User: The target is a response regulator from Flavobacteriaceae, possibly just one domain of it, and the binder is an 89-residue minibinder.

Target sequence: MKIAIFENEYDTVEMAFKYLNKKYYNNAIIFENYPRSESFSDLTKLVEYDLVIIDLDLSSQSKLDGFGLIRKIENTINQPYKLLIFTGQNLDNDYHTQNGLKNKYPILEKPVNYNKLYNKFQELGISQE

Starting binder sequence: SGEIVSILEKIIDIAKYSKKYADLYKHIRKLSKLITDDDQEKTLYFVQFNAQSLYDIARRPGPDQNEVNIAVGRLLIKVRELIEKVRSS

Predicted complex (target, then binder):
């Protein structure tokens, strides 16, 4: 099981993912961190991941911000994928239309709590097996 | 275990004195490679969680110093708890 994480400050959340993996997944998840939008060269290969996690605050050193990356994924990938938004922002219920997204995605608010992260993984069908 | 306590004391120094809060995460990462006990690892998660909260509060434009001091206090409680657990194991 592979999960892609687009997060420029992964060190701030890494322990939440590590502890989640040990406690609930027997360390079976492979997390791959991409600190910038351009760190992942061929977006069509994101279909190889069971989940894509995108920080909306990919910020000042990234070519695309979080919404820009999501838009590009939507316009590039025609196959099913699972996506979870990280954010420190309060998002309106219609944030997806406000930001030109085709879909509404589940949201996890920062700071990252490993129990809330697990609940989101369960909602997304990310199982131990 | 002496190495773990030494790293935790560096975290205390950062939180109280140097205040370069981004440096907390390199030390937390080192601890995550050394700590294998489940109870200690849970406490380390709360160290990271409170470090995340402190970093977010402190880097706001015009941060409230009272909020920063409270976040430092919360972080230090978990750091001292972890030191105690490591020393008693």
């Amino acid at each position: 099981m592979k999960i892609a994480i687009f997060e420029n400050e992964y060190d701030t959340v890494e322990m939440a993912f590590k502890y989640l993996n040990k406690k609930y997944y027997n360390n079976a998840i492979i997390f791959e961190n991409y600190p910038r939008s351009e760190s992942f060269s061929d977006l069509t290969k994101l279909v190889e991941y069971d989940l894509v996690i995108i920080d909306l605050d990919l910020s000042s050193q990234s070519k695309l911000d979080g919404f820009g990356l999501i838009r590009k994924i939507e316009n590039t990938i025609n196959q099913p994928y699972k996506l979870l938004i990280f954010t420190g922002q309060n998002l309106d219920n219609d944030y997806h239309t406000q930001n030109g997204l085709k879909n509404k995605y589940p949201i996890l608010e920062k700071p990252v709590n490993y129990n809330k992260l697990y609940n989101k993984f369960q909602e997304l069908g990310i199982s131990q097996e | 275990s002496g190495e773990i306590v030494s790293i935790l004391e560096k975290i205390i120094d950062i939180a109280k004195y140097s205040k370069k809060y981004a440096d907390l995460y390199k030390h937390i990462r080192k601890l995550s490679k050394l700590i294998t006990d489940d109870d200690q690892e849970k406490t380390l998660y709360f160290v990271q969680f409170n470090a995340q909260s402190l970093y977010d509060i402190a880097r706001r434009p015009g941060p409230d110093q009272n909020e920063v001091n409270i976040a430092v206090g919360r972080l230090l409680i978990k750091v001292r708890e972890l030191i105690e657990k490591v020393r008693s194991s």

What is the site like?

Expert: Its helical part includes the target's Asp11, Thr12, Glu14, Met15, Lys18, Tyr19, Lys22 and Tyr114, while loops supply Glu9 and the stretch around Pro111. The binder faces it with helices 2 and 3. All structures and binding effects described here are computed predictions, not measurements.

User: The starting design is the baseline, and the first step puts valine in place of Ser32, a helix 2 residue with a backbone hydrogen bond to the target's Lys18. What happens?

Expert: Predicted binding is essentially unchanged, so serine stays. Valine rests against the target's Met15 and Lys18, but the hydrogen bond goes, as does a salt bridge from binder Arg29 to target Glu14. Gains and losses may cancel.

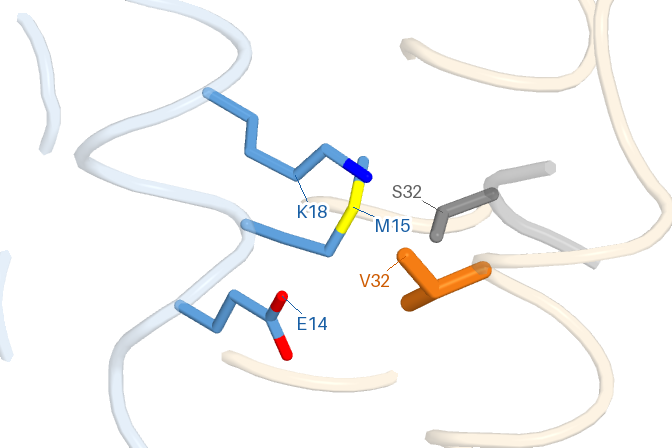
Valine in place of Ser32, with the old side chain gray, the new one orange, and the target's Glu14, Met15 and Lys18 blue. In every panel, a dashed line is a polar contact in that particular model; the text counts only contacts that most of the models share.

User: Arg29, on binder helix 2, forms salt bridges with the target's Asp11 and Glu14. What about lysine in its place?

Expert: The design ranks about the same, and arginine remains. Lysine pairs only with Asp11, suggesting that one salt bridge to this acidic patch is enough.

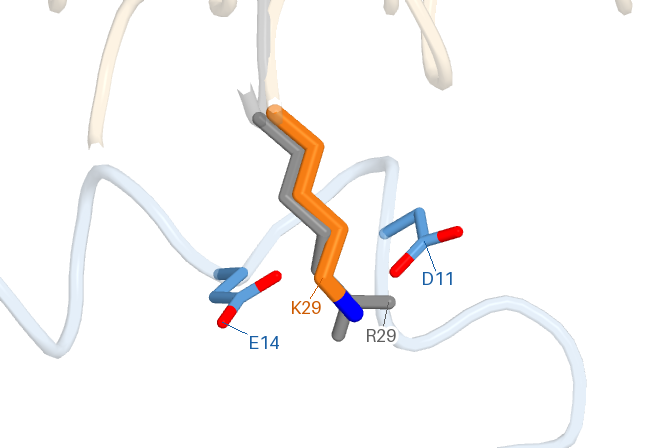
Lysine in place of Arg29, with the target's Asp11 and Glu14.

User: And glutamine in place of Tyr25, which lies against the target's Asp11 and Thr12 from helix 2?

Expert: That is expected to reduce affinity and is not kept. The variant cannot be placed on the target with confidence, so its contacts are unknown, though losing the ring's broad surface is a plausible cause.

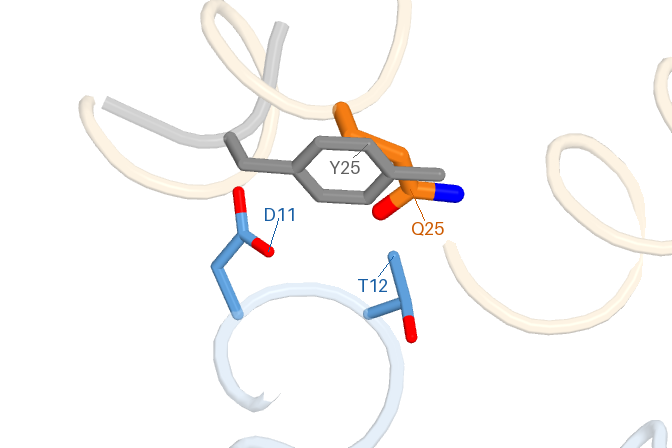
Glutamine in place of Tyr25, beside the target's Asp11 and Thr12.

User: On binder helix 3, Tyr55 hydrogen-bonds to the target's Glu9 and touches Thr12. How does valine do in its place?

Expert: It ranks worse, so tyrosine stays. No reliable bound arrangement emerges, but valine is short and has no hydroxyl, so it probably cannot reproduce the link to Glu9.

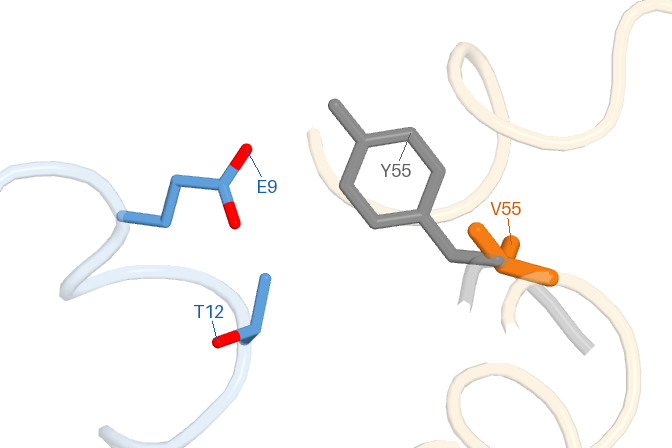
Valine in place of Tyr55, with the target's Glu9 and Thr12.

User: What about leucine in place of Ile28, a helix 2 residue that only grazes the target's Met15?

Expert: Predicted binding is about the same, and the baseline holds. Leucine makes no consistent contact with the target, and there seems to be little to lose in this design.

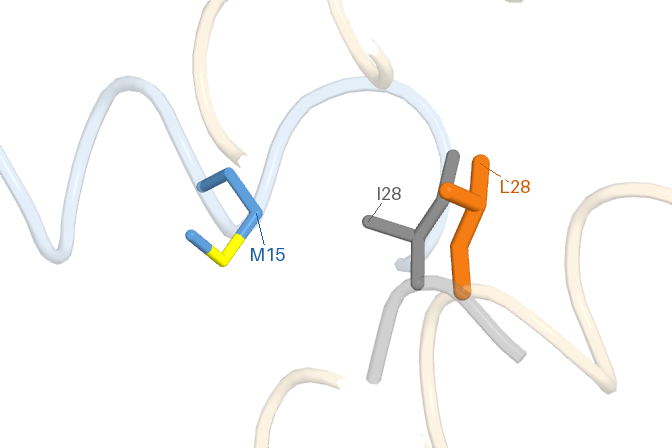
Leucine in place of Ile28, near the target's Met15.

User: Next comes phenylalanine in place of Tyr25, whose ring meets the target's Asp11 and Thr12. How does it fare?

Expert: Predicted binding is greatly improved, and Phe25 joins the baseline. The ring touches the same two residues, so the contacts alone do not explain the gain. Tyrosine's hydroxyl may be costly to pull out of water when it finds no hydrogen-bond partner on the target.

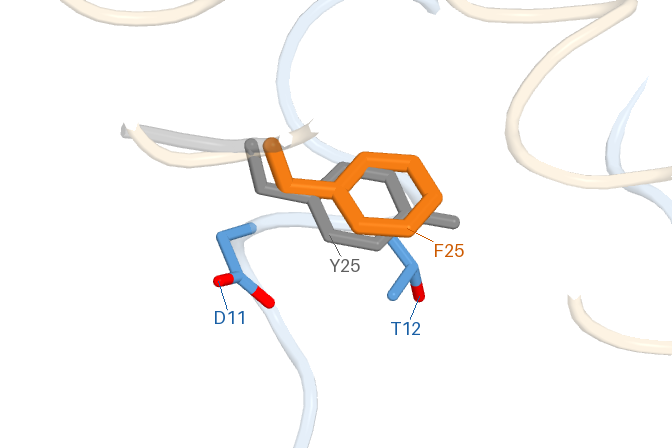
Phenylalanine in place of Tyr25, against the target's Asp11 and Thr12.

User: In this baseline, Gln48 on binder helix 3 hydrogen-bonds to the backbone of the target's Thr12 and contacts Val13 and Met15. What does glycine do in its place?

Expert: The design is predicted to bind far more tightly, so Gly48 is carried forward. Glycine merely brushes Met15, while the binder's Ile28 now packs against that methionine. Glycine usually costs helix stability, but removing the side chain may relieve crowding and let the helices settle closer to the target.

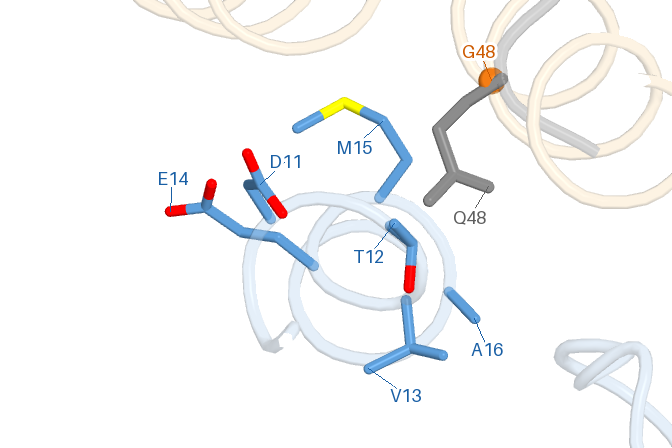
Glycine in place of Gln48, with the target's stretch from Asp11 to Ala16.

User: Glu41, on binder helix 3, lies against the target's Lys22 and forms a salt bridge with it. What if aspartate takes its place?

Expert: The ranking hardly moves, and glutamate is retained. Aspartate gives up the packing but keeps the salt bridge, so charge appears to matter more than length.

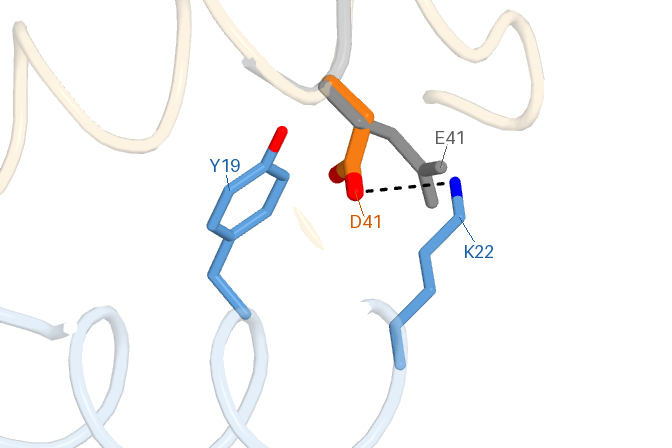
Aspartate in place of Glu41, with the target's Tyr19 and Lys22.

User: How about phenylalanine in place of Lys42, which leans on the target's Tyr19 from helix 3?

Expert: Expected affinity is much the same, so lysine stays. The ring reaches the target's Tyr114 as well as Tyr19, but the added contact brings no evident benefit. Perhaps lysine's hydrocarbon stem already covers this spot adequately.

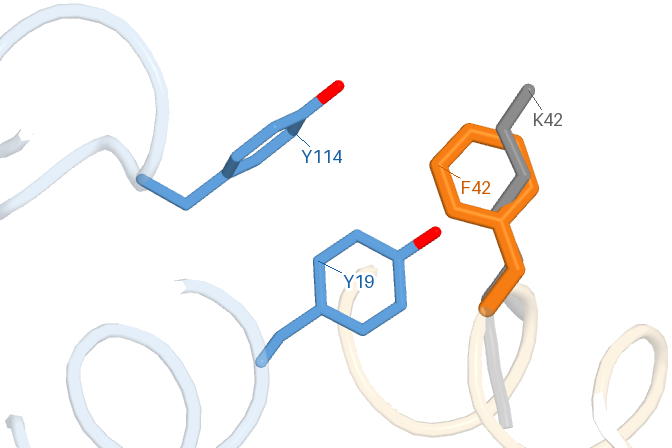
Phenylalanine in place of Lys42, with the target's Tyr19 and Tyr114.

User: Asp56, also on binder helix 3, makes only glancing contact with the target's Lys110 and Pro111. What does leucine do in its place?

Expert: It is predicted to stabilize the complex, and Leu56 enters the baseline. Leucine packs against both residues, and binder Tyr45 gains contact with target Asn113. The proline ring and lysine stem offer nonpolar surface, which probably suits leucine better than a short, charged side chain.

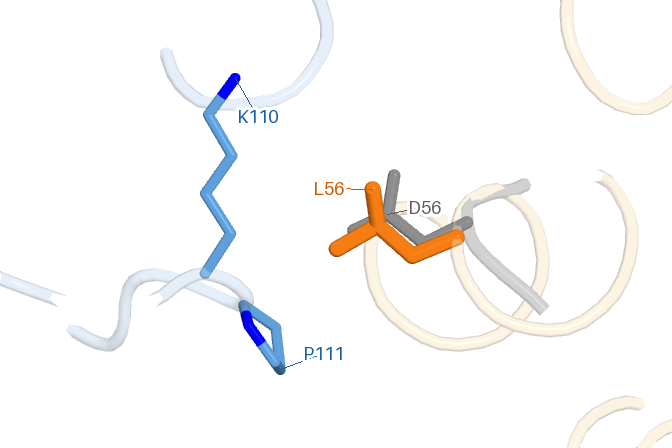
Leucine in place of Asp56, beside the target's Lys110 and Pro111.

User: And leucine in place of Phe25, which sits on the target's Asp11 and Thr12?

Expert: Predicted binding is sharply reduced, so phenylalanine remains. Leucine touches both residues, and the binder's Arg29 and Gln52 even gain packing on Asp11 and Thr12, respectively. The contacts do not account for the loss, but a branched side chain may fit this surface less well than a flat ring.

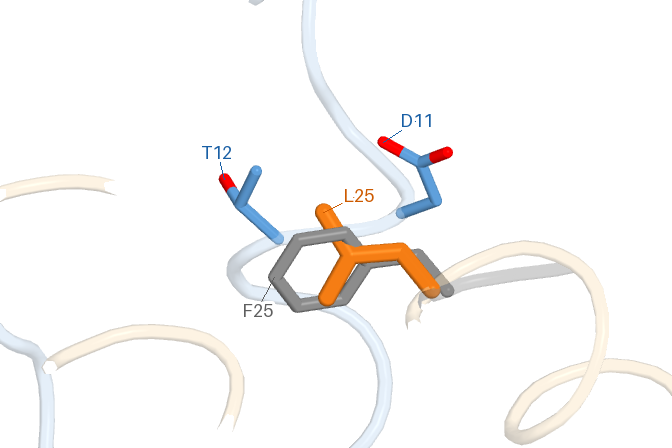
Leucine in place of Phe25, with the target's Asp11 and Thr12.

User: Gln52, on binder helix 3, touches the target's Pro111 and Val112 and hydrogen-bonds to the Val112 backbone. What follows with leucine in its place?

Expert: The variant is predicted to bind more weakly and is set aside. Leucine retains only the Pro111 contact. Elsewhere, binder Tyr45 gains a hydrogen bond to the Val112 backbone and binder Phe46 meets target Tyr114, but the binder's Ser32 and Leu56 lose their packing on target Met15 and Pro111, respectively. Glutamine's amide likely anchors this loop in a way leucine cannot.

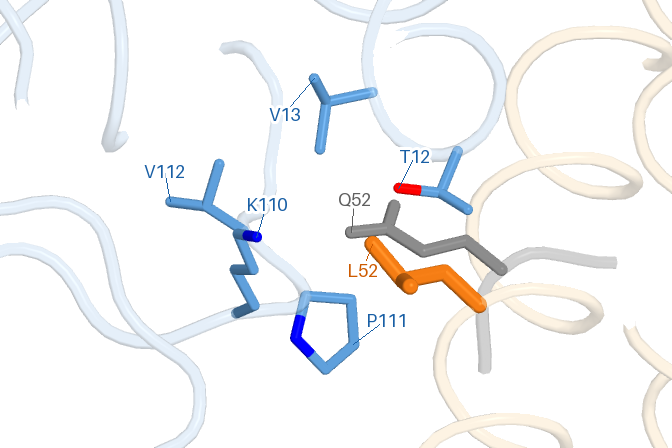
Leucine in place of Gln52, with the target's Thr12, Pro111 and Val112.

User: What about glutamine in place of Phe25, the ring over the target's Asp11 and Thr12?

Expert: It ranks far worse, leaving the baseline as it is. Glutamine reaches both residues, and binder Gln52 picks up contact with Thr12. A flexible, polar side chain is presumably a poor substitute for a rigid, nonpolar face.

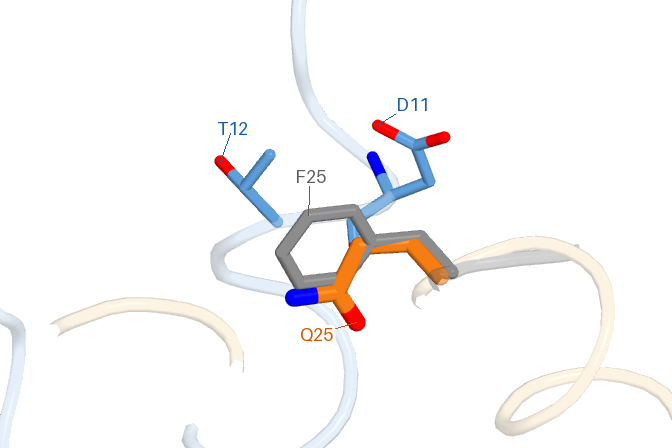
Glutamine in place of Phe25, near the target's Asp11 and Thr12.

User: Another step puts tyrosine in place of Ser53, a helix 3 residue that scarcely reaches the target's Pro111. What is predicted?

Expert: There is no appreciable change in predicted binding, and serine stays. Despite its size, tyrosine also just skims Pro111, which suggests a position at the rim of the interface.

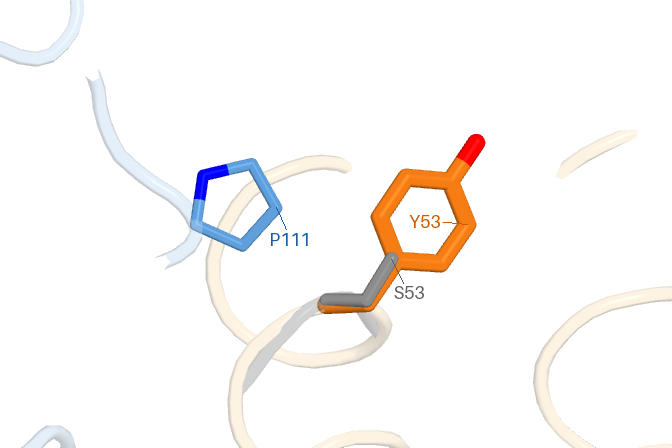
Tyrosine in place of Ser53, near the target's Pro111.

User: How does asparagine in place of Phe25 do, given that ring's contacts with the target's Asp11 and Thr12?

Expert: This substitution is expected to reduce affinity and is dropped. Both contacts persist, and binder Gln52 again meets Thr12. The missing ring is the likely cause, although the contacts do not show why asparagine loses less than leucine or glutamine.

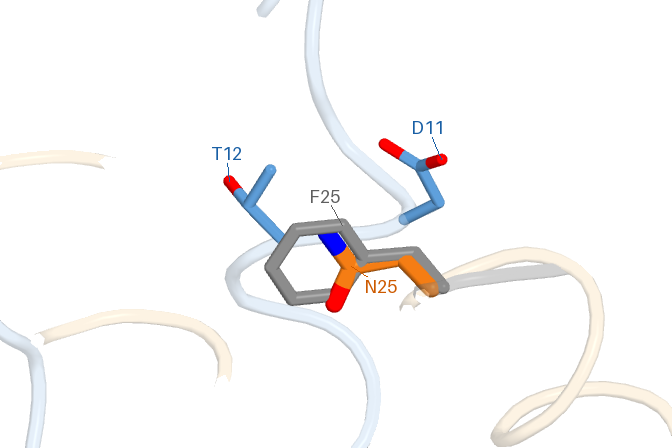
Asparagine in place of Phe25, with the target's Asp11 and Thr12.

User: And arginine in place of Glu41, the salt-bridge partner of the target's Lys22?

Expert: It is predicted to destabilize the complex, so glutamate stays. Arginine still lies against Lys22, but brings two positive charges together, and binder Tyr45 loses contact with target Asn113. Repulsion is the probable explanation, consistent with aspartate being tolerated here.

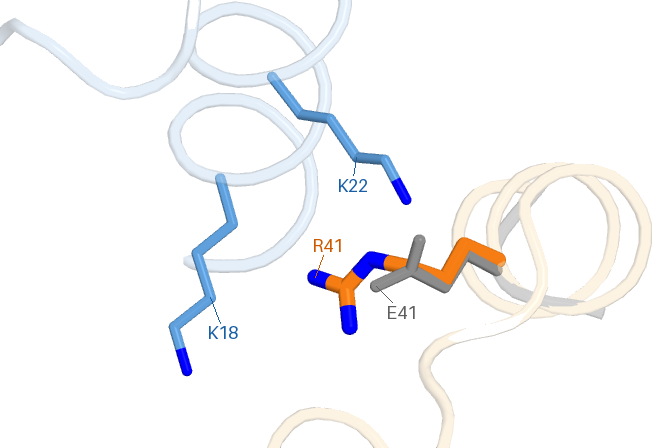
Arginine in place of Glu41, with the target's Lys18 and Lys22.

User: What of glutamate in place of Ser53, with its faint contact to the target's Pro111?

Expert: The design ranks about level with the baseline, which keeps serine. Glutamate does pack against Pro111, but contact from this peripheral position apparently adds little.

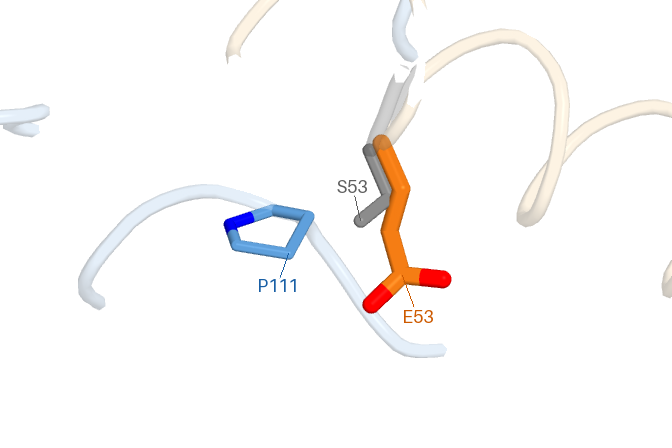
Glutamate in place of Ser53, beside the target's Pro111.

User: What happens with threonine in place of Gln52, which lies on the target's Pro111 and Val112 and bonds to the latter's backbone?

Expert: Predicted binding is reduced, and glutamine is retained. Threonine touches the target's Thr12 and Pro111 and hydrogen-bonds to the Thr12 backbone instead. Binder Tyr45 gains a bond to the Val112 backbone but loses target Asn113, and binder Leu56 loses Pro111. Together with leucine's result, this suggests the position needs both reach and a polar tip.

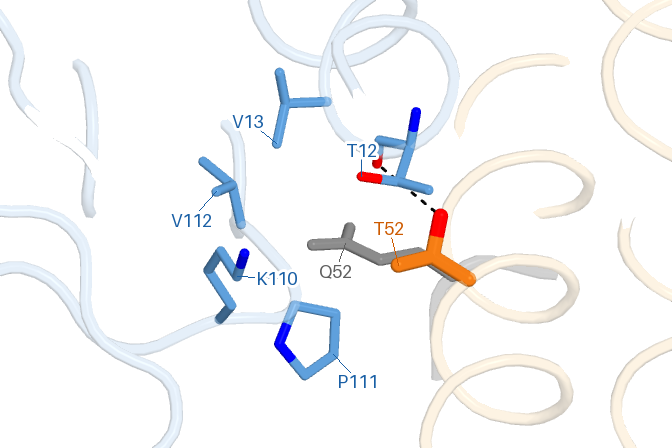
Threonine in place of Gln52, with the target's Thr12, Pro111 and Val112.

User: Which design is best overall?

Expert: It has phenylalanine in place of Tyr25, glycine in place of Gln48 and leucine in place of Asp56. It ranks far better than the start, and its interface is predicted with confidence.

Final binder sequence: SGEIVSILEKIIDIAKYSKKYADLFKHIRKLSKLITDDDQEKTLYFVGFNAQSLYLIARRPGPDQNEVNIAVGRLLIKVRELIEKVRSS

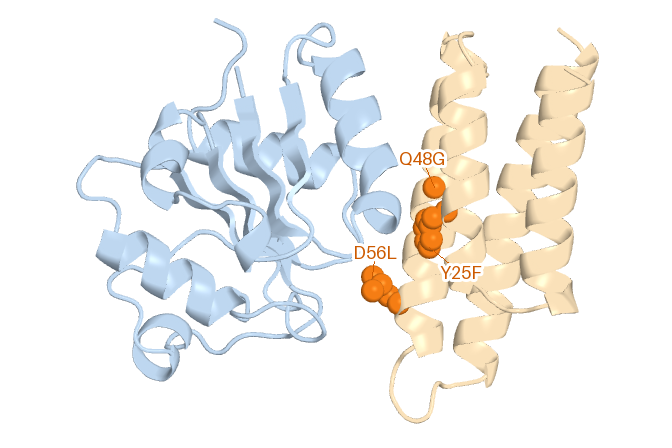
The whole final complex, with the target pale blue, the binder pale orange and the side chains that differ from the start as orange spheres.

User: So what does this target want from a binder?

Expert: The predictions most strongly favor an aromatic ring without a hydroxyl at binder position 25, over the target's Asp11 and Thr12, and minimal bulk at 48, beside target Met15, though glycine is the only replacement tried there. Along the target's loop from Lys110 to Val112, they favor a nonpolar side chain at 56 and glutamine at 52 for its hydrogen bond to the backbone. They also prefer an acid at 41, facing target Lys22, and tyrosine over valine at 55, facing target Glu9.

In the modelled complex, the binder's Leu44, Tyr45 and Phe49 supply further packing, while its Arg29, Asp38 and Arg59 pair with the target's Glu14, Lys22 and Glu9, respectively. Of these, only position 29 is varied, so the importance of the rest is inferred from structure. The substitutions tried at binder positions 28, 29, 32, 42 and 53 make little difference, even when they add contacts.

The predictions argue against leucine or an amide at 25, a positive charge at 41, and side chains at 52 or 55 that give up their hydrogen bonds to the target's loops.